Substitutions in a minibinder against 2-amino-4-hydroxy-6-hydroxymethyldihydropteridine pyrophosphokinase

The target is a bacterial 2-amino-4-hydroxy-6-hydroxymethyldihydropteridine pyrophosphokinase.

Target sequence: MQKQIFIGIGANLGSPLAQCQRALTLLSGHPQLHLVRTSSFYESEPLVPGGVSPKTVPCYVNAVCEMTTELSPAKVLEILIQIEKEMGRERRAKWESRIIDLDFLAYENVVLNSSQLTLPHPEMAHRSFVLVPLCEIAPQWMHPVLKKTVGEMVQLMGQNQKITPLMLLTR

Starting binder sequence: QNEAEDLARLRETYERARAWLASNPPSTRKRYVEGDAQTLLNLRDLIANSDDPDERRMLLRTLRRIIAKIEAYMQ

The two are predicted to dock like this:
């Protein structure tokens, strides 16, 4: 039986929009994952310590996608890790930098808390760059622990981080 | 297989997918075709803007996989 999953996608190095698009194509091309829909891409200012000027730190581009799969949560995580490695290896990501972040946000209503995987993602309810794109595609999805819809979580979160949808001028 | 042939297949598959979507009732397979058709457009743009031969090879392999998936869903 196909299971609903949500994956967060983010990049801030090189050409961040292109990196997010590349990751999405690799996810969609995987034979055991099925893409259902993708949010718009959003630009957000990076969080910097002590109020340091964000002009010296690259902005992030973020999106969320909905997929289905018959794979277990552990197998999905393995795929996400492998795609992150393939993109880093292809770009020769230097030292501590990664080209792409793929966040496993949710797997149906599963609550999982192991050393290797926490579902739903432990920080999703506090991240506008997750909740805003997720709300675009799944406003009625219910967080199994918080018992709130994505729409409700967006309203409760407040707007402490500027996030702006990117114009899709490439079509 | 050459890049020009793959790009022609991309355009042809996209057009067939659009026609199939217009003529078929709502279903799980229809949702998958909608998602993968959008991925074809993203791939078109990425391939057009890539100057890295290794990246282009990866994108073309992914394109062939997406085409195969769309064709299977429409069967």
């Amino acid at each position: 039986m196909q299971k609903q999953i949500f994956i967060g996608i983010g990049a801030n190095l090189g050409s961040p929009l292109a990196q997010c698009q590349r990751a999405l194509t690799l996810l969609s091309g995987h034979p055991q994952l099925h893409l259902v829909r993708t949010s718009s891409f959003y630009e957000s200012e990076p969080l910097v310590p002590g109020g340091v000027s964000p002009k010296t730190v690259p902005c992030y581009v973020n999106a969320v996608c909905e997929m289905t799969t018959e794979l277990s949560p552990a197998k999905v995580l393995e795929i996400l890790i492998q795609i992150e490695k393939e993109m880093g290896r292809e770009r020769r990501a230097k030292w501590e930098s990664r080209i792409i972040d793929l966040d496993f946000l949710a797997y149906e209503n599963v609550v999982l808390n192991s050393s290797q995987l926490t579902l739903p993602h432990p920080e999703m309810a506090h991240r506008s760059f997750v909740l805003v794109p997720l709300c675009e595609i799944a406003p009625q999805w219910m967080h199994p622990v918080l018992k709130k819809t994505v729409g409700e979580m967006v309203q409760l979160m407040g707007q402490n981080q500027k996030i702006t949808p990117l114009m899709l001028l490439t079509r | 297989q050459n890049e020009a042939e793959d790009l022609a297949r991309l355009r042809e598959t996209y057009e067939r997918a659009r026609a199939w979507l217009a003529s078929n009732p709502p279903s799980t397979r229809k949702r998958y075709v909608e998602g993968d058709a959008q991925t074809l457009l993203n791939l078109r743009d990425l391939i057009a803007n890539s100057d890295d031969p290794d990246e282009r090879r990866m994108l073309l392999r992914t394109l062939r996989r997406i085409i195969a998936k769309i064709e299977a869903y429409m069967q």

All structures here were modelled, and every effect on binding is a prediction, not a measurement.

1. Leucine in place of the binder's Lys69, compared with the starting design, was predicted to produce much looser binding. The lysine, on the binder's third helix, had hydrogen-bonded to the backbone of target Ser28, His30 and Leu33. Leucine's side chain cannot donate such bonds, which probably explains why no reliable complex emerged.

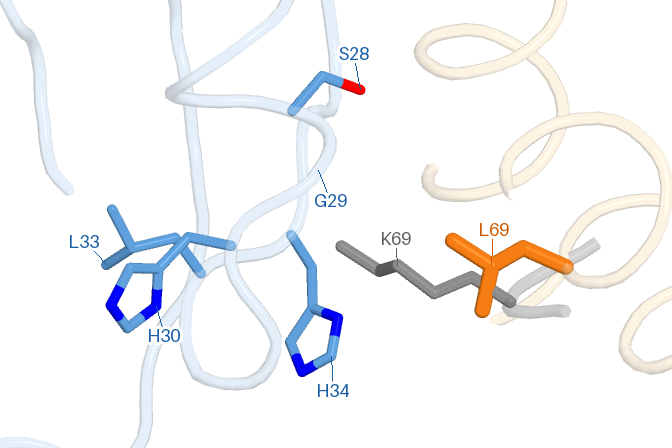
Leucine in place of Lys69 near target Ser28, His30 and Leu33, with the old side chain gray, the new one orange and target residues blue. Throughout, dashed lines are the polar contacts of just the one model drawn; the discussion ignores those that don't recur across predictions.

2. The predicted change for histidine in place of Lys69 was a decrease in binding, and the binder's placement became uncertain. Histidine can donate hydrogen bonds, but its short, rigid side chain probably could not reach the target backbone as lysine's flexible, charged tip had.

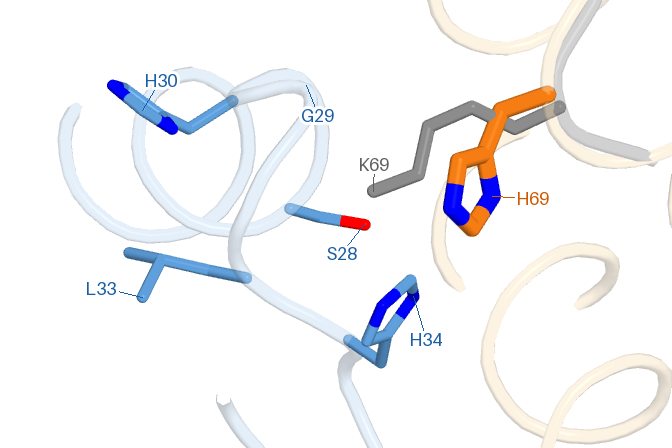
Histidine in place of Lys69, overlaid on the earlier pose, near target Ser28, His30 and Leu33.

3. With tyrosine in place of Ile66, the expected effect was much weaker binding. This third-helix isoleucine had rested against target Ser28 and Gly29. Such small residues let a helix approach closely, perhaps leaving no room for a ring. The variant had no dependable pose.

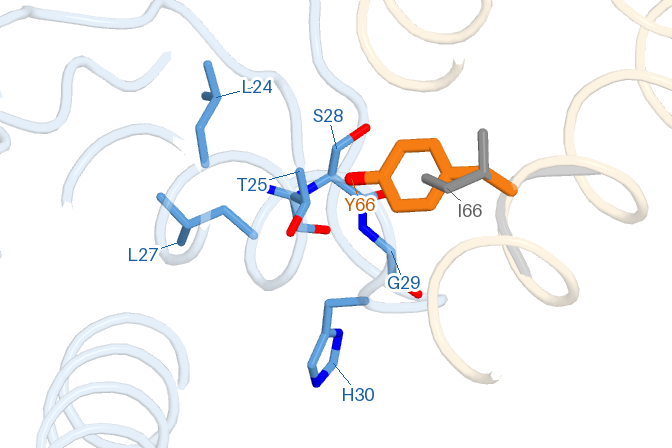
Tyrosine in place of Ile66, overlaid on the earlier pose, near target Ser28 and Gly29.

4. Swapping in arginine for Thr39 left a much weaker predicted binder, with no convincing placement. From the second helix, threonine had packed against target Thr25 and Ser28 and hydrogen-bonded to the latter. A long, charged side chain was probably too much for that close fit.

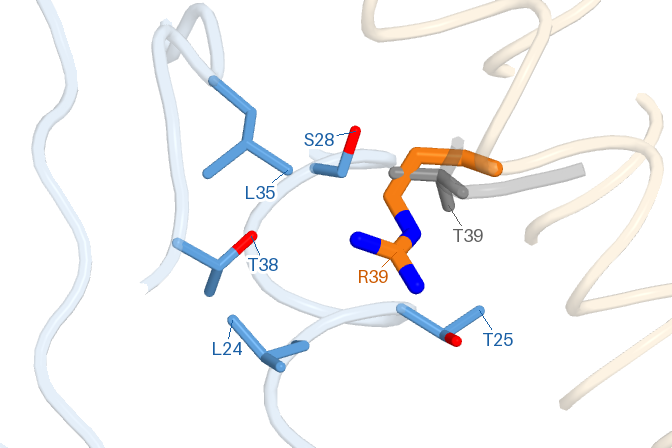
Arginine in place of Thr39 near target Leu24, Thr25 and Ser28.

5. Serine in place of Lys69 produced far looser predicted binding and an unreliable complex. Although polar, serine is uncharged and probably too short to take over lysine's bonds to the target backbone.

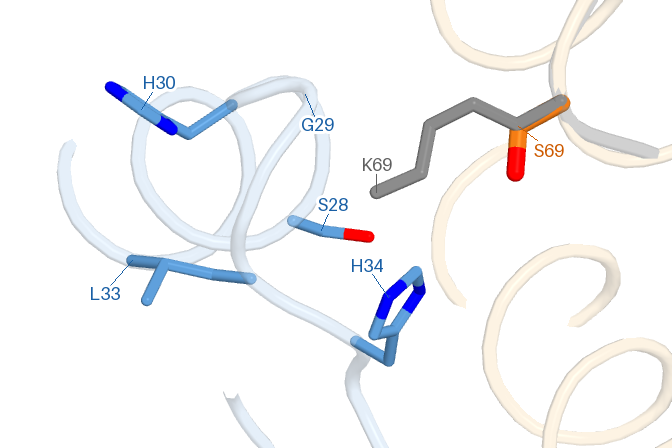
Serine in place of Lys69, overlaid on the earlier pose, near target Ser28, His30 and Leu33.

6. For aspartate in place of Glu15, the computed change was an increase in binding, and the substitution was kept. Neither residue at this first-helix position touched the target consistently, so the contacts did not explain the gain.

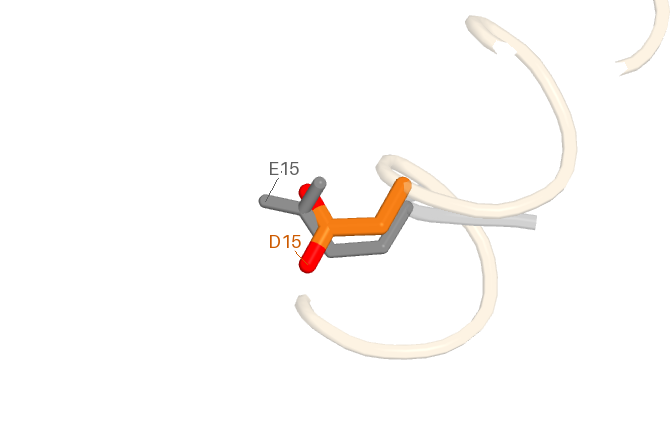
Aspartate in place of Glu15, with no target residue close enough to draw.

7. The expected effect of leucine in place of the binder's Thr28 was much stronger binding, and this became the best design so far. Neither residue made a lasting target contact, and binder Thr39 actually lost its hydrogen bond to target Ser28. Leucine favors helices more than threonine does and may have steadied the second helix, but the contacts offered no explanation.

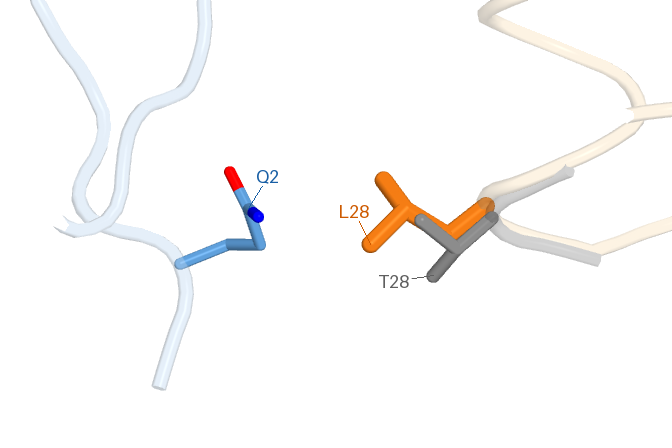
Leucine in place of the binder's Thr28 near target Gln2.

8. Swapping in alanine for Ser23, glutamine for Tyr32 and valine for Ile66 left a much weaker predicted binder of uncertain placement. Ser23, on the first helix, had no steady target contact. Tyr32, on the second, had lain against target His34 and Val36 and hydrogen-bonded to Thr68. Losing its ring was a plausible cause, though the substitutions came together.

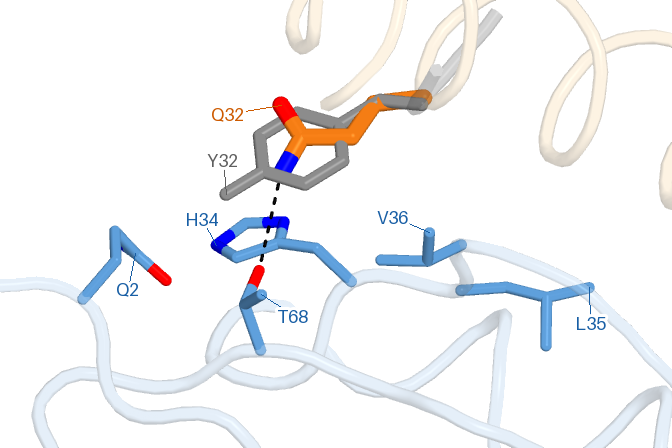
Glutamine in place of Tyr32 near target His34, Val36 and Thr68.

9. Isoleucine in place of Leu28, alanine in place of Arg31 and histidine in place of Leu46, all on the second helix, produced much looser predicted binding. Arg31 had packed against target Val36 and formed a salt bridge with Glu66, despite lying near the like-charged Arg37. Leu46 had covered target Ala18, Gln21 and Arg22, while Leu28 had no regular contact. No reliable complex emerged, and no single substitution could be blamed.

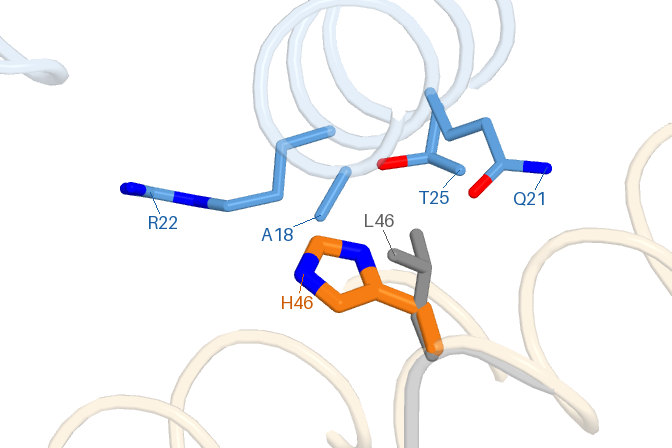
Histidine in place of Leu46, overlaid on the earlier pose, near target Ala18, Gln21 and Arg22.

10. The predicted change for serine in place of Tyr73 was a large decrease in binding, with no dependable pose. Near the end of the third helix, tyrosine had packed against and hydrogen-bonded to target His34. Serine retains a hydroxyl but presumably lacked the reach and surface of the ring.

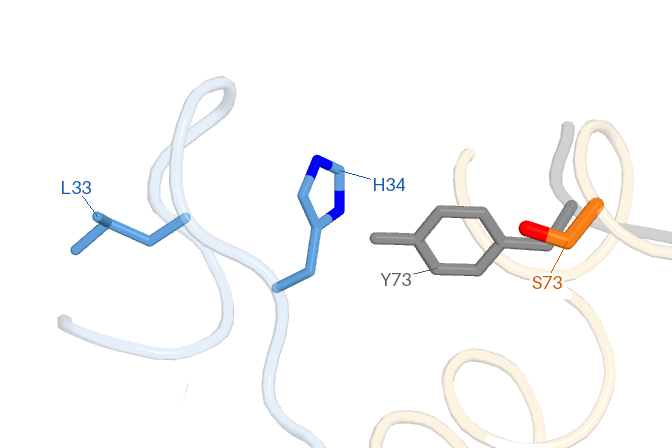
Serine in place of Tyr73 near target Leu33 and His34.

11. With leucine in place of Ile66, binding was expected to get much weaker, and the pose became doubtful. The two residues are the same size, but leucine branches farther from the backbone. That suggested shape mattered against target Ser28 and Gly29.

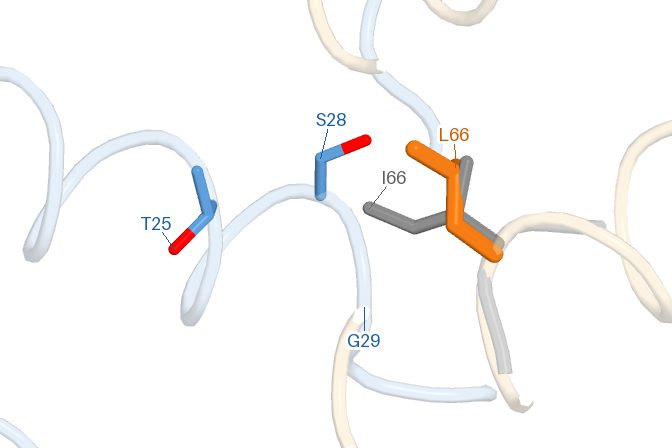
Leucine in place of Ile66, overlaid on the earlier pose, near target Thr25, Ser28 and Gly29.

12. Swapping in valine for Asp36 left a far weaker predicted binder that could not be placed reliably. This second-helix aspartate had hydrogen-bonded to target Ser28. Valine offers no polar group, and probably left the serine without a partner.

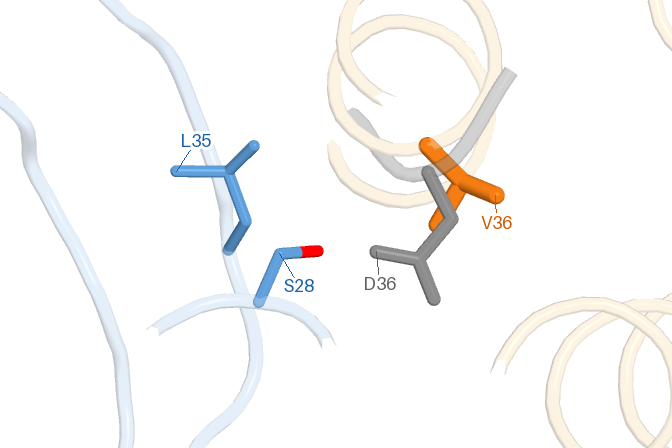
Valine in place of Asp36 near target Ser28 and Leu35.

13. Valine in place of Thr39, compared with the best design so far, produced tighter predicted binding and was carried forward. Threonine had already lost its hydrogen bond, so exchanging its hydroxyl for a methyl probably cost little. The similarly shaped valine kept the packing against target Thr25 and Ser28 and extended it to Leu24.

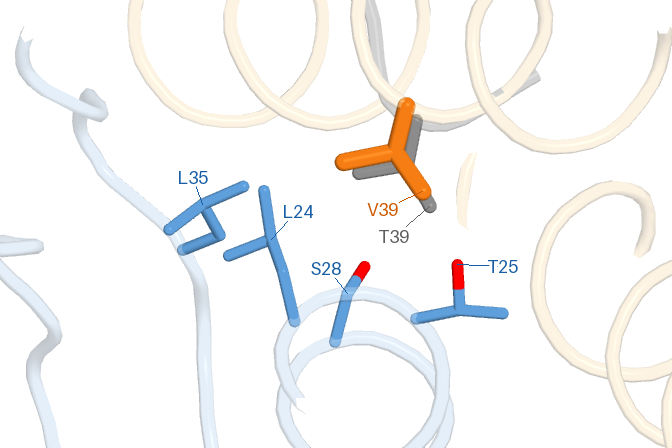
Valine in place of Thr39 near target Leu24, Thr25 and Ser28.

14. For leucine in place of Lys69, now in the Val39 design, the computed change was again a large decrease in binding, without a credible pose. The gains elsewhere apparently could not compensate for losing the bonds to the target backbone.

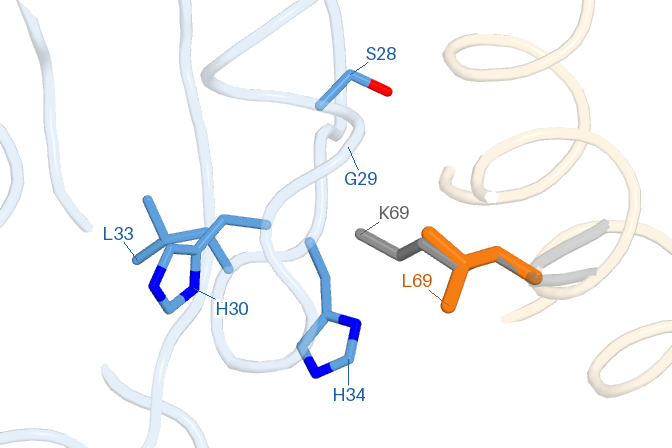
Leucine in place of Lys69, overlaid on the earlier pose, near target Ser28, His30 and Leu33.

15. The expected effect of lysine in place of Arg31, arginine in place of Tyr32 and isoleucine in place of Lys69 was much weaker binding, with an unresolved pose. Position 31 stayed positive, but the ring against target His34 and Val36 was gone. Earlier variants suggested that losing Lys69 could have sufficed, so the other substitutions could not be judged.

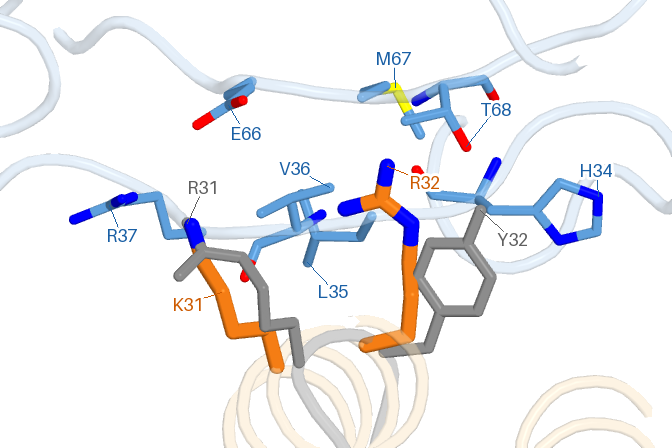
Arginine in place of Tyr32 and lysine in place of Arg31, overlaid on the earlier pose, near target His34, Val36, Arg37 and Glu66.

16. Swapping in valine for Ile66 left a binder predicted to be about equally good, and isoleucine stayed. Valine only grazed target Thr25, Ser28 and Gly29, but it branches near the backbone like isoleucine, which may be why it was tolerated. This also pointed away from Val66 as the cause of the loss in variant 8.

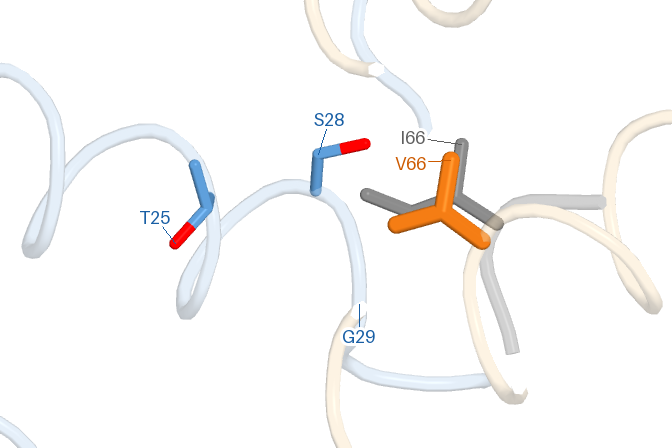
Valine in place of Ile66 near target Thr25, Ser28 and Gly29.

17. Alanine in place of Gly35, asparagine in place of Asp36 and isoleucine in place of Asn42 together produced tighter predicted binding, and all were kept. Along the second helix, Ala35 packed against target Leu35 and Val36, which glycine had only brushed. Asn36 preserved the hydrogen bond to target Ser28. Ile42 settled against target Gln21, where asparagine had made glancing contact, while Val39 lost its packing on target Ser28. Fuller nonpolar packing may have helped, but no substitution was tested alone.

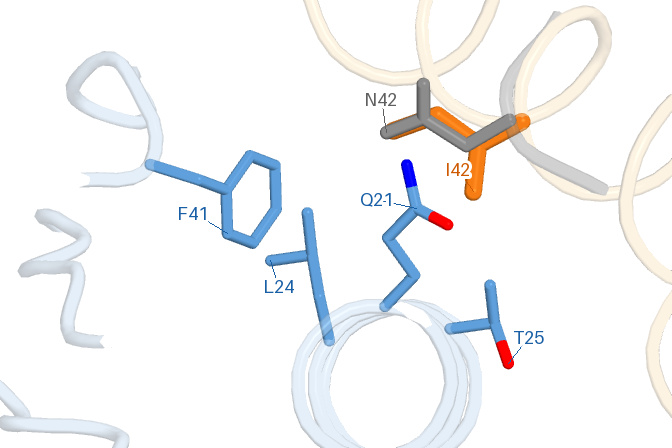
Isoleucine in place of Asn42 near target Gln21, Leu24 and Phe41.

18. For leucine in place of Glu55, glutamate in place of Lys69 and lysine in place of Tyr73, the predicted change was a large decrease in binding. Leu55, on the third helix, still packed against target Arg22 but could not form glutamate's salt bridge. Glu69 hydrogen-bonded to target His34 instead of the backbone lysine had held, and Lys73 made no steady contact. Binder Asn36 also lost its hydrogen bond. Extra packing by Tyr32 and Val39 apparently did not offset these combined losses.

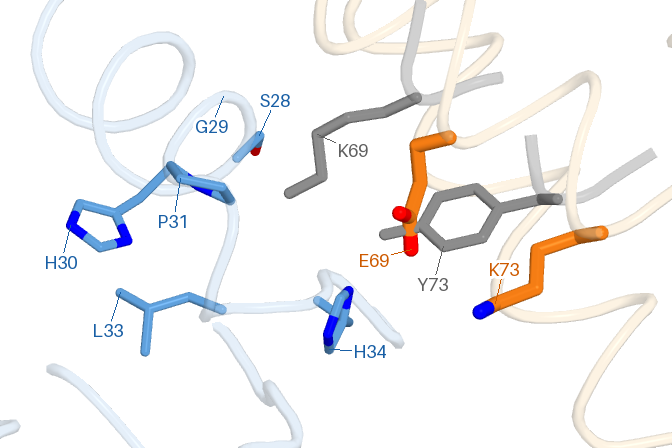
Glutamate in place of Lys69 and lysine in place of Tyr73 near target Ser28, His30, Leu33 and His34.

The best design overall was variant 17, carrying Asp15, Leu28, Ala35, Asn36, Val39 and Ile42. It had a confidently modelled interface and was predicted to bind much better than the starting design.

Final binder sequence: QNEAEDLARLRETYDRARAWLASNPPSLRKRYVEANAQVLLILRDLIANSDDPDERRMLLRTLRRIIAKIEAYMQ

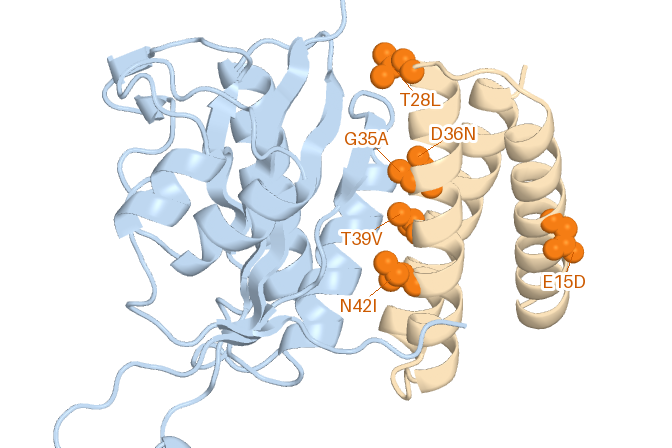
The final complex, with the target pale blue, the binder pale orange and side chains that differ from the start as orange spheres.

Against this target, the predictions favored a binder whose second and third helices combined close packing with well-placed polar groups. Lys69 was needed for the backbone of target Ser28, His30 and Leu33, Tyr73 for target His34, and a hydrogen-bonding aspartate or asparagine at position 36 for target Ser28. Compact, branched, nonpolar side chains suited the area around target Thr25 to Gly29: valine at binder position 39, and isoleucine or valine at 66.

With less certainty, since they were only changed in groups, the predictions supported Ala35 and Ile42 and the retention of Arg31, Tyr32, Leu46 and Glu55. Asp15 and especially Leu28 helped without steady target contact. The predictions disfavored every replacement tried for Lys69, arginine at 39, tyrosine or leucine at 66, valine at 36 and serine at 73.